# Fitting a helical minibinder to a DUF1579 protein

The target, a DUF1579 domain-containing protein from Streptosporangiales, poses a problem of mixed chemistry. Its strands and loops present aromatic and aliphatic side chains among aspartates, glutamates and arginines. A binder has to cover the greasy surface without cutting those charges off from water or another partner.

Target sequence: MGGGVSSEVARLAFFAGAWEGHGKFLDTGIAQPVLRVEGAFRHRGHWLEQRFSWIEQGEGLDVLEATRLWGYDAAERRFVSEWFDSRGRRATVTSPGWTGDRLVAEAVILDGGHRVQARETFVRVGDDEWRHLAEADTGQGWTLIEEQTLRRVG

Starting binder, 63 residues with three helices: GGFYYVILYLIVVAVIEEYKKRKPITEEEENEIKKELQKLAVNLLSKGYTFEEIREELEKKLS

Here is the predicted structure of the unmutated complex.
């Protein structure tokens, strides 16, 4: 049974395919640029890759991209993910996986010598739609920062 | 998706908190400033500005 990792990563299959996201800052309603996410299994299904790009501004965000890989840590019994972006920043992420239609992930964003504690919540709304919420720990508690709604486009 | 906007949000908050050390403002004034800075910051990020450049531009806006 040495392949338990691939069966666990398969539980993320919902995220495969192509998605378009529309988001905003929740306290002000200010819109964020349109996001495209492309998800695909890699390395014989042991990883789910997500590629992020921003397309709405018309100028081409040729420097604003990111890649995330999700895997499963069998020893710790949790999903793990690394995020790498086009500004040289990274984040480490973990999650126990789906609880119903919610997947909650804890993240540490590594920004130079600083660490930002963040939490993402993915809400499966239907086969072709999810919501993404992001919070950060500002030292005064968790602040809900943004919401994105993503719809399958391919 | 993207931790870009989490970082951007925190930059706006930091700029506003520094501004408040020099000038007391009401909650309503703070919210309007936040809206203006968030709109500017999102636009600058889309144009390829670094977070440091964005912070500098936001500070100039409030100078």
């Amino acid at each position: 049974m040495g392949g338990g990792v691939s069966s666990e990563v398969a539980r993320l299959a919902f995220f495969a395919g192509a998605w378009e996201g529309h988001g905003k800052f929740l306290d002000t309603g200010i819109a964020q640029p349109v996001l495209r996410v492309e998800g695909a299994f890699r390395h014989r299904g042991h990883w789910l890759e997500q590629r992020f790009s921003w397309i709405e501004q018309g100028e081409g965000l040729d420097v604003l991209e990111a890649t995330r890989l999700w895997g499963y840590d069998a020893a710790e019994r949790r999903f793990v993910s690394e995020w790498f972006d086009s500004r040289g920043r990274r984040a480490t992420v973990t999650s126990p996986g789906w609880t119903g239609d919610r997947l909650v992930a804890e993240a540490v964003i590594l920004d130079g010598g600083h660490r930002v504690q963040a939490r993402e919540t993915f809400v499966r709304v239907g086969d072709d739609e999810w919501r993404h919420l992001a919070e950060a720990d500002t030292g005064q508690g968790w602040t809900l920062i943004e919401e994105q709604t993503l719809r399958r486009v391919g | 998706g993207g931790f870009y906007y989490v970082i951007l949000y925190l930059i706006v908050v930091a700029v506003i908190e520094e501004y408040k050390k020099r000038k007391p403002i009401t909650e309503e004034e703070e919210n309007e400033i936040k809206k203006e800075l968030q709109k500017l910051a999102v636009n600058l990020l889309s144009k390829g500005y670094t977070f440091e450049e964005i912070r500098e531009e936001l500070e100039k806006k409030l100078s």

All structures and binding outcomes here are computed predictions, not laboratory measurements. Each mutant changes the current lead, meaning the best binder so far, and is compared with it.

## Leu8 to Phe

Changing Leu8 to Phe is likely to be highly detrimental to binding. In the binder's first helix, Leu8 only grazes target Phe25, and the new ring finds no lasting partner. Binder Gly1 and Tyr4 each lose a hydrogen bond, while Val6 and Ile7 gain contacts. The extra bulk may shift how the helix sits. The starting design remains the current lead.

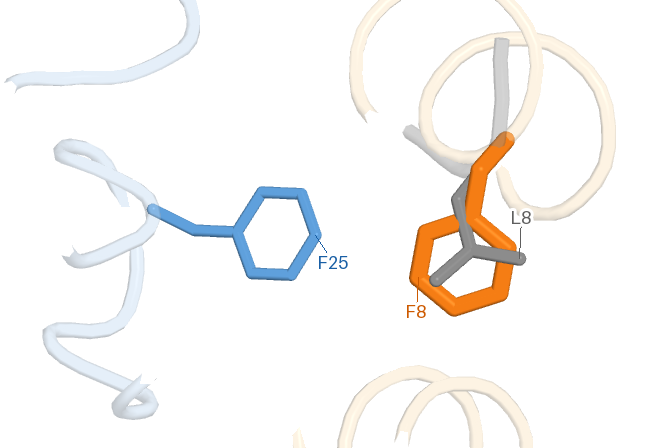
Leu8 to Phe, with the old side chain in gray, the new one in orange and target Phe25 in blue. Each close-up shows one of several predicted models, with close polar atoms joined by dashes; the description keeps to bonds found in a majority of the models.

## Tyr5 to Ile

With Tyr5 to Ile, predicted binding goes down. Tyr5, also in the first helix, lies against target Phe25, Gln32, Pro33 and Trp54. Isoleucine reaches target Glu146 but gives up Pro33 and Trp54, suggesting that a short, branched side chain cannot span this patch as a ring does. The change is dropped.

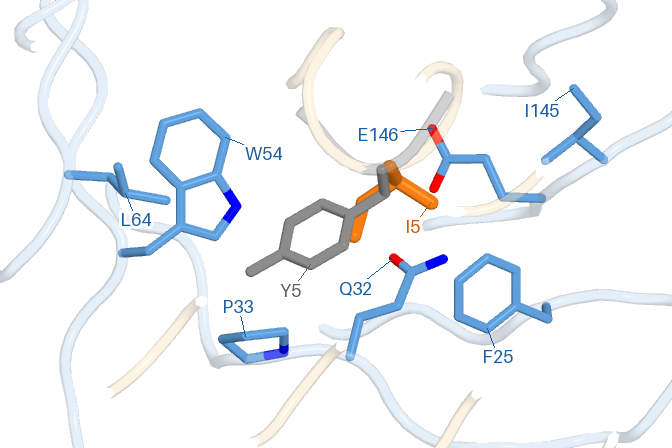
Tyr5 to Ile beside target Phe25, Gln32, Pro33, Trp54 and Glu146.

## Tyr5 to Phe

What Tyr5 to Phe does is boost predicted binding. Phenylalanine touches the same target residues as tyrosine, so the contacts alone do not explain the gain. Plausibly the ring supplies the fit, while the hydroxyl is costly to strip of water in a largely nonpolar patch. This mutant becomes the current lead.

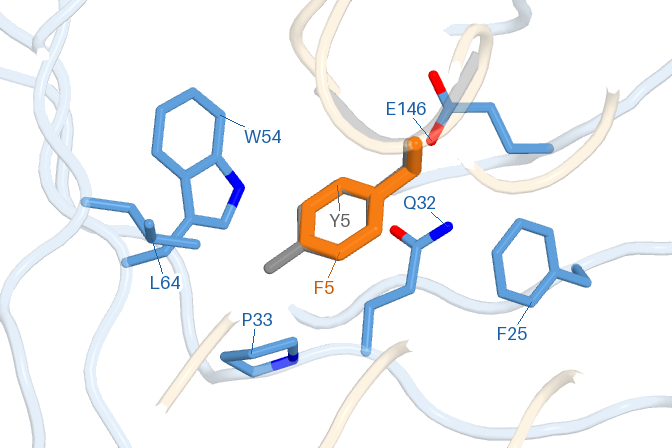
Tyr5 to Phe beside target Phe25, Gln32, Pro33 and Trp54.

## Lys39 to Glu

Lys39 to Glu is expected to leave affinity about intact. Either side chain rests on target Ile30 from the second helix, probably through its carbon stem, which would make the terminal charge unimportant. The current lead keeps lysine.

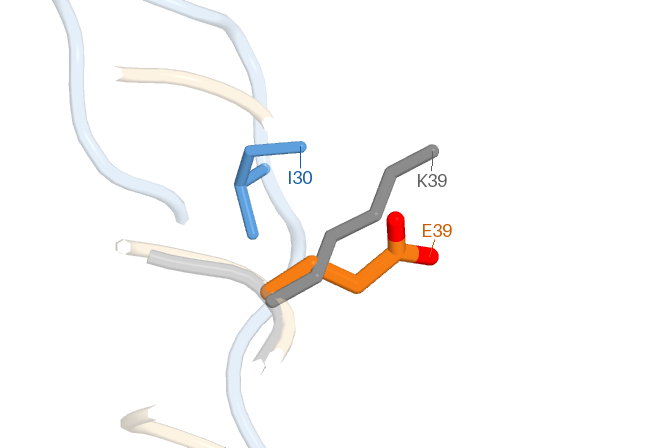
Lys39 to Glu next to target Ile30.

## Ile7 to Leu, Lys34 to Arg and Gln38 to Asn

Together, these changes are likely detrimental to binding. Leu7 adds target Arg89 and Val116 to the existing Ile109 contact, and Arg34 preserves the salt bridge to target Asp27. Asn38, one carbon shorter than glutamine, keeps the hydrogen bond to target Thr28 but loses the one to Asp27. That shorter reach may matter, although no change is tested alone. None is kept.

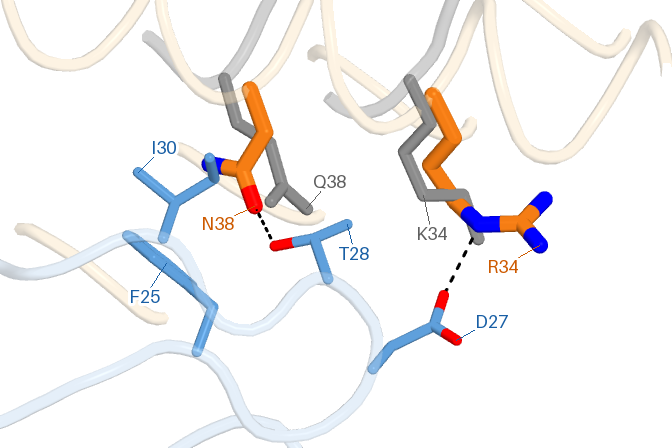
Gln38 to Asn and Lys34 to Arg with target Phe25, Asp27, Thr28 and Ile30.

## Phe3 to Trp

For Phe3 to Trp, computed binding stays about where it was. This residue, in the binder's opening loop, occupies a mostly hydrophobic site that includes target Trp83, Ala107 and Ile109. The larger indole trades target Ala91 and Val93 for Ala118, apparently an even exchange. The current lead is unchanged.

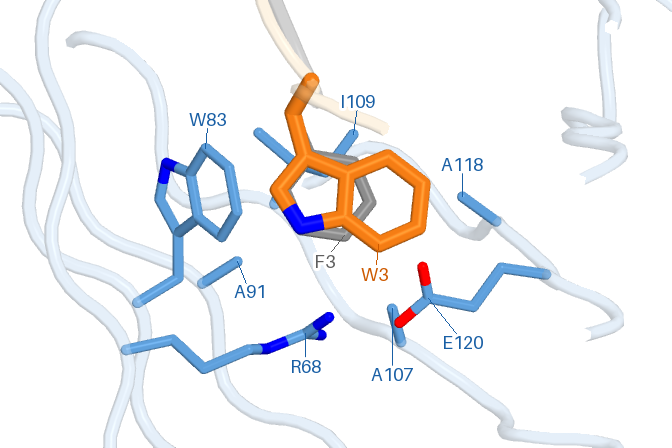
Phe3 to Trp among target Trp83, Ala91, Ala107, Ile109 and Ala118.

## Phe3 to Trp, Asn31 to Phe and Ser46 to Met

What this trio does is improve modelled binding. On the second helix, Phe31 meets target Thr28, where asparagine had no stable partner. Met46 retains serine's backbone hydrogen bond to target Asp62 and extends onto Pro33, Trp54 and Glu56. Trp3 now lies against target Trp83 and Arg89, while binder Tyr4 switches its hydrogen bonds from target Glu65 and Ser86 to Trp83 and Asp85.

Covering more nonpolar surface is a reasonable explanation, but the credit belongs to the combination. All three changes enter the current lead.

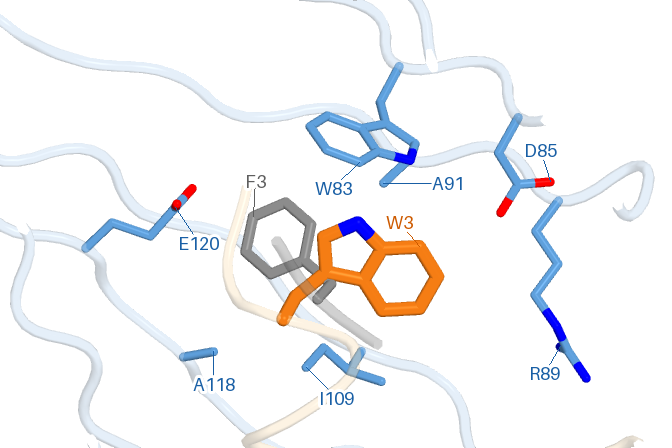
Phe3 to Trp with target Trp83, Asp85, Arg89 and Ile109.

## Ala41 to Ser

Ala41 to Ser is expected to leave affinity much the same. Neither small residue holds a contact with the target from this second-helix position, so the added hydroxyl seems to have nothing to offer. Alanine stays.

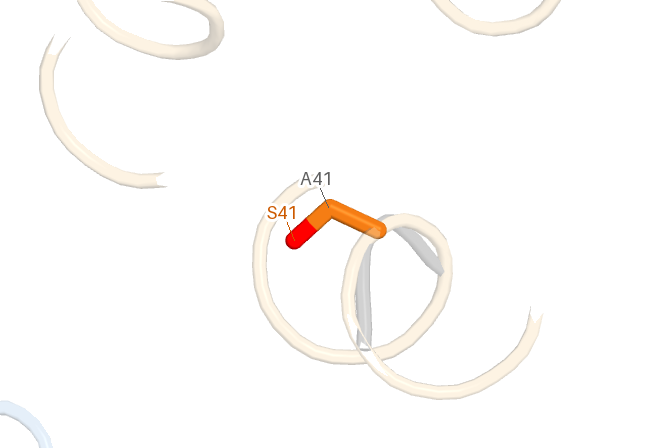
Ala41 to Ser, with no target residue near enough to be drawn.

## Phe5 to His, Leu10 to Asp and Lys47 to Tyr

This mutant is likely to be very damaging to binding. His5 loses phenylalanine's contacts with target Pro33 and Trp54. Leu10 sits against target Val116, which aspartate only skims. Tyr47 settles on target Gly60 and Leu61, a loop that lysine hardly reaches. Making two hydrophobic contacts polar probably outweighs that gain, and the set is discarded.

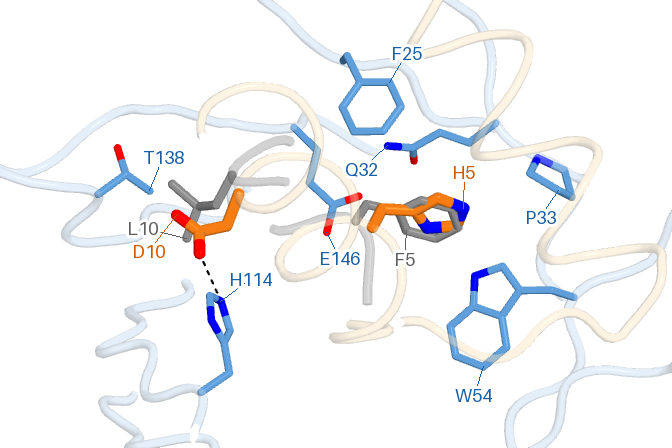
Phe5 to His and Leu10 to Asp with target Phe25, Gln32, Pro33, Trp54 and Thr138.

## Gly1 to Asp, Trp3 to Val and Phe51 to Leu

With these changes, predicted binding falls. Asp1 reaches target Leu35, Phe52 and His132 but brings a negative charge near Glu120. Val3 touches target Trp83 and Ile109 with a much smaller side chain, and Leu51, in the third helix, still meets target Arg89. Binder Tyr4 also loses its hold on target Trp54 and Trp83. Repulsion and lost aromatic packing could both contribute. The current lead stands.

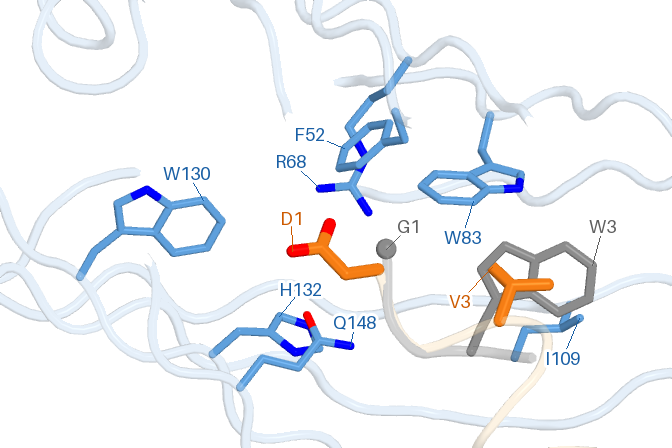
Gly1 to Asp and Trp3 to Val with target Phe52, Trp83, Ile109 and His132.

## Ile7 to Met, Tyr9 to Arg and Phe51 to Ser

The effect of this set is to reduce predicted binding. Met7 spreads from target Ile109 onto Arg89, Asp111 and Val116, and Arg9 adds a salt bridge to target Asp27. Ser51 replaces ring packing on target Arg89 with hydrogen bonds to Arg89 and Asp111. Polar bonds must compete with water, so they may not repay the loss of two aromatic rings. These changes are not carried forward.

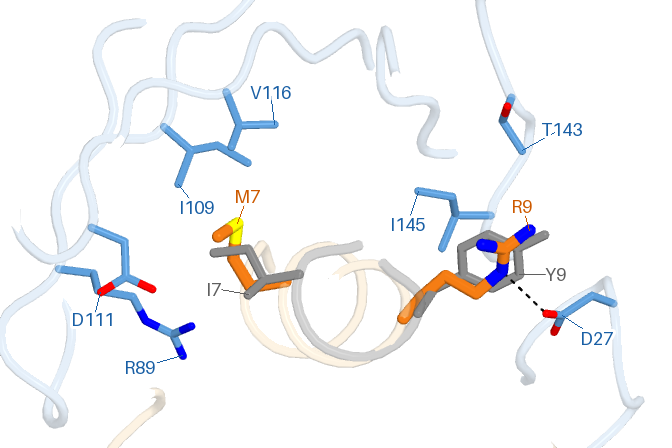
Tyr9 to Arg and Ile7 to Met with target Asp27, Arg89, Ile109, Val116 and Ile145.

## Gly1 to Thr

Gly1 to Thr is expected to leave affinity roughly unchanged. Threonine keeps the backbone hydrogen bond to target Glu120, touches Leu35, Phe52 and His132, and hydrogen-bonds to His132 and Gln148. Why this brings no gain is unclear; ordering a flexible chain end may carry an offsetting cost. Glycine stays.

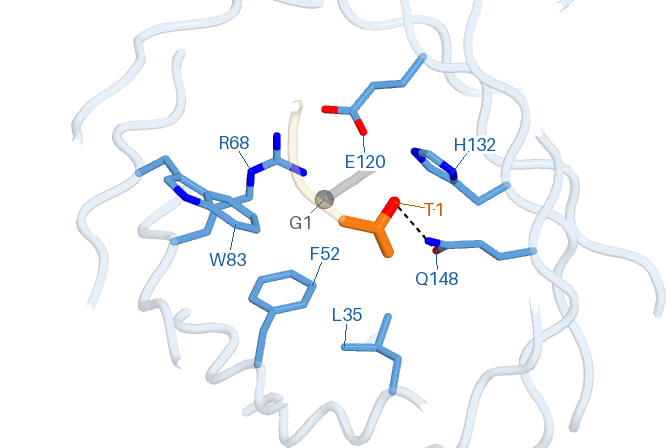
Gly1 to Thr among target Leu35, Phe52, Glu120, His132 and Gln148.

## Leu45 to Gln

Leu45 to Gln is likely detrimental to binding. Both residues, late in the second helix, lean on target Leu64 and bond through their backbone to target Arg87. Since the partners are the same, the cost probably comes from putting a polar amide against a hydrocarbon side chain. Leucine is retained.

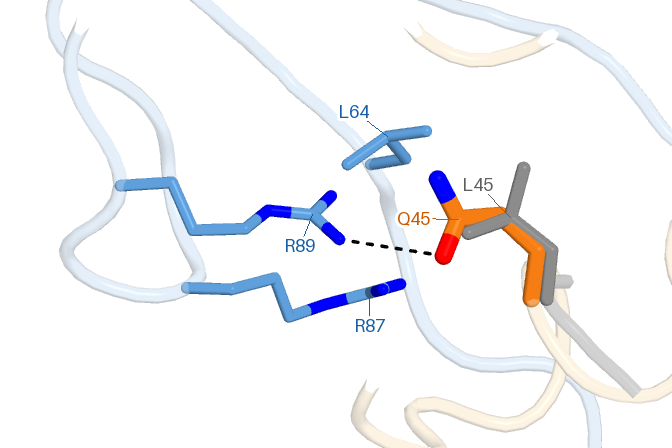
Leu45 to Gln near target Leu64, Arg87 and Arg89.

## Glu59 to Lys

With binder Glu59 to Lys, predicted binding goes up. Neither residue makes a sustained contact with the target from the third helix. Elsewhere, binder Gly2 gains a backbone hydrogen bond to target Arg89, and binder Phe5 reaches target Glu146. The effect appears indirect: the charge reversal may suit an acidic target or adjust the binder's own helices. This mutant becomes the current lead.

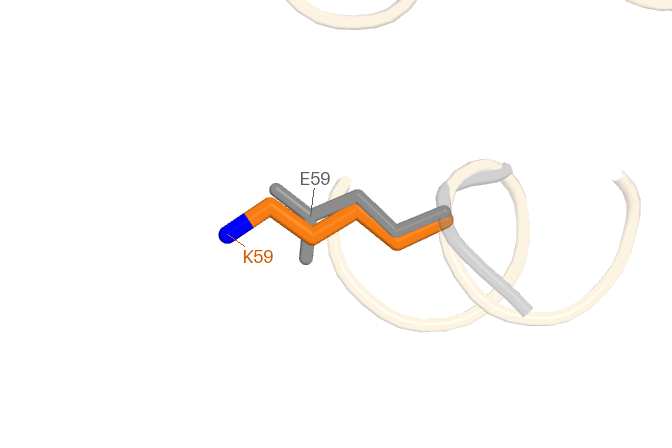
Binder Glu59 to Lys, with no target residue close enough to appear.

## Tyr4 to Met, Leu8 to Asn and Lys34 to Tyr

What these changes do is sharply reduce modelled binding. Met4 still touches target Trp54, Leu64 and Asp85 but lacks tyrosine's hydrogen bonds to Trp83 and Asp85. Asn8 loses leucine's faint contact with target Phe25 and is generally less suited to a helix. Tyr34 exchanges the salt bridge to target Asp27 for a hydrogen bond. Any of these could contribute, and all are dropped.

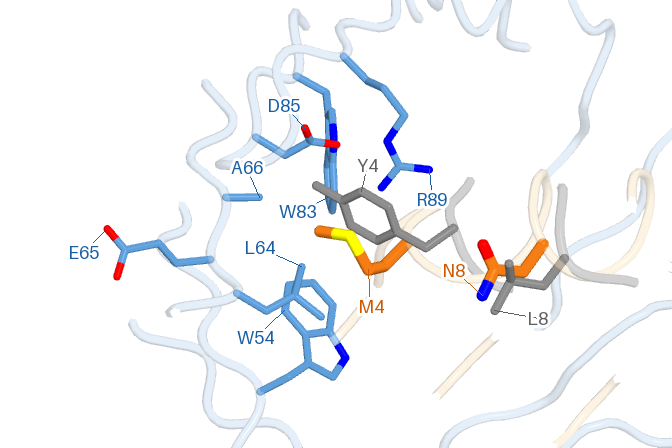
Tyr4 to Met and Leu8 to Asn with target Trp54, Leu64, Trp83 and Asp85.

## Lys47 to Asp

Lys47 to Asp is expected to leave affinity about as it is. Lysine only brushes the target loop from Glu59 to Asp62. Aspartate comes near the like-charged target Glu56, and binder Met46 loses its backbone bond to target Asp62. Water may soften both penalties at this loosely engaged position. The current lead keeps lysine.

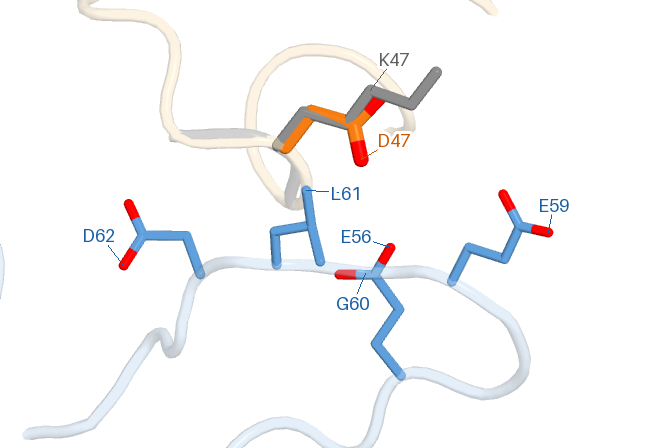
Lys47 to Asp near target Glu56 and the loop from Glu59 to Asp62.

## Trp3 to Phe

Reverting Trp3 to Phe is likely to harm binding. In the current lead, the indole lies against target Val93, Ala107, Ile109, Ala118, Arg119 and Glu120. Phenylalanine swaps Ala118 and Arg119 for Trp83 and Ala91. Binder Gly1, Gly2 and Tyr4 also lose their hydrogen bonds to target Glu120, Arg89 and Trp83, respectively, although Tyr4 regains its earlier partners.

The two rings perform alike in an earlier lead, so tryptophan's advantage seems to depend on the changes made since. Trp3 stays.

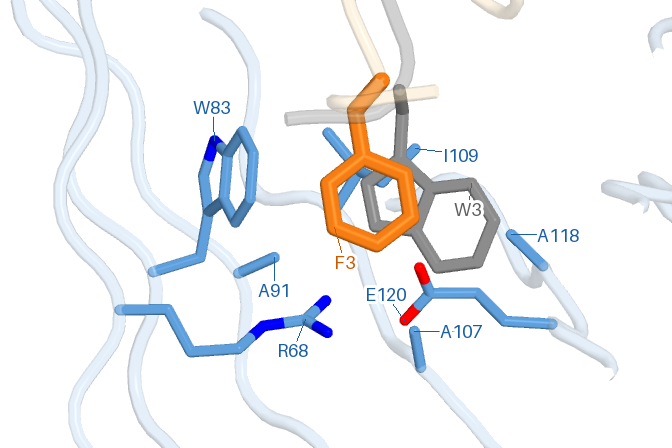
Trp3 to Phe among target Trp83, Ala91, Ala107, Ile109, Ala118 and Glu120.

## Tyr4 to Gln, Gln38 to Met and Lys47 to His

For this mutant, computed binding goes down. Gln4 lacks tyrosine's hydrogen bonds to target Trp83 and Asp85. Met38 covers the same residues as glutamine but forfeits the bonds to target Asp27 and Thr28. His47 gains a bond to the backbone of target Glu59 and contacts with Gly60 and Leu61, which apparently cannot compensate. The changes are set aside.

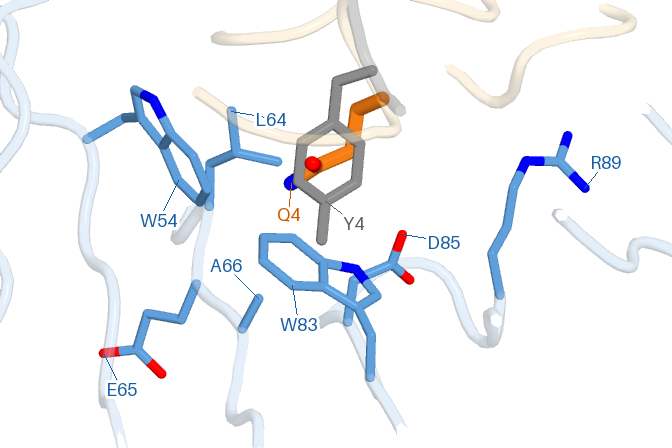
Tyr4 to Gln with target Trp54, Leu64, Trp83 and Asp85.

## The resulting design

The best design carries Phe3 to Trp, Tyr5 to Phe, Asn31 to Phe, Ser46 to Met and Glu59 to Lys. It is predicted to bind far better than the starting design, with a confidently modelled interface.

Final sequence: GGWYFVILYLIVVAVIEEYKKRKPITEEEEFEIKKELQKLAVNLLMKGYTFEEIREELKKKLS

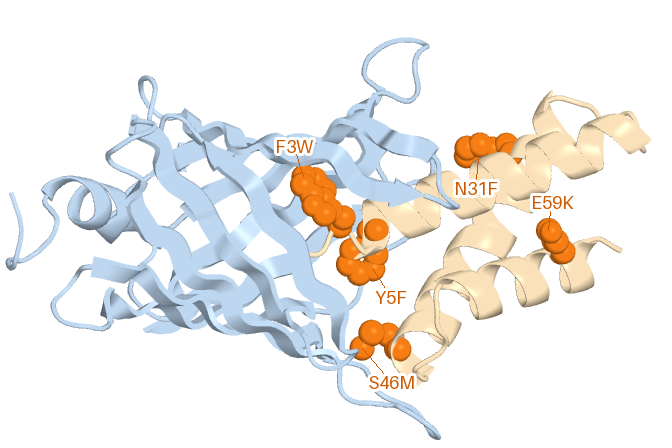
The whole final complex, with the target in pale blue, the binder in pale orange and the side chains that differ from the start as orange spheres.

## What this target wants from a binder

The predictions favor an aromatic cluster near the start of the binder. Trp3 covers the site around target Ala107, Ile109 and Ala118, outperforming phenylalanine in the final design. Tyr4 combines a ring against target Trp54 and Leu64 with hydrogen bonds to Trp83 and Asp85. Position 5 does best with a plain phenyl ring against target Phe25, Pro33 and Trp54.

Around this cluster, the favored design has hydrophobic or aromatic side chains at binder Tyr9, Leu10, Phe31, Leu45, Met46 and Phe51, while Lys34 and Gln38 supply polar partners for target Asp27 and Thr28. Apart from Leu45, the evidence for these positions comes from combined changes. Away from the interface, binder position 59 favors lysine over glutamate, and the single changes tried at positions 1, 39, 41 and 47 make little difference.

The predictions argue against phenylalanine at position 8, isoleucine at position 5 and glutamine at position 45. Less directly, they also disfavor trading the binder's rings and hydrophobic contacts for polar groups, even when new hydrogen bonds appear.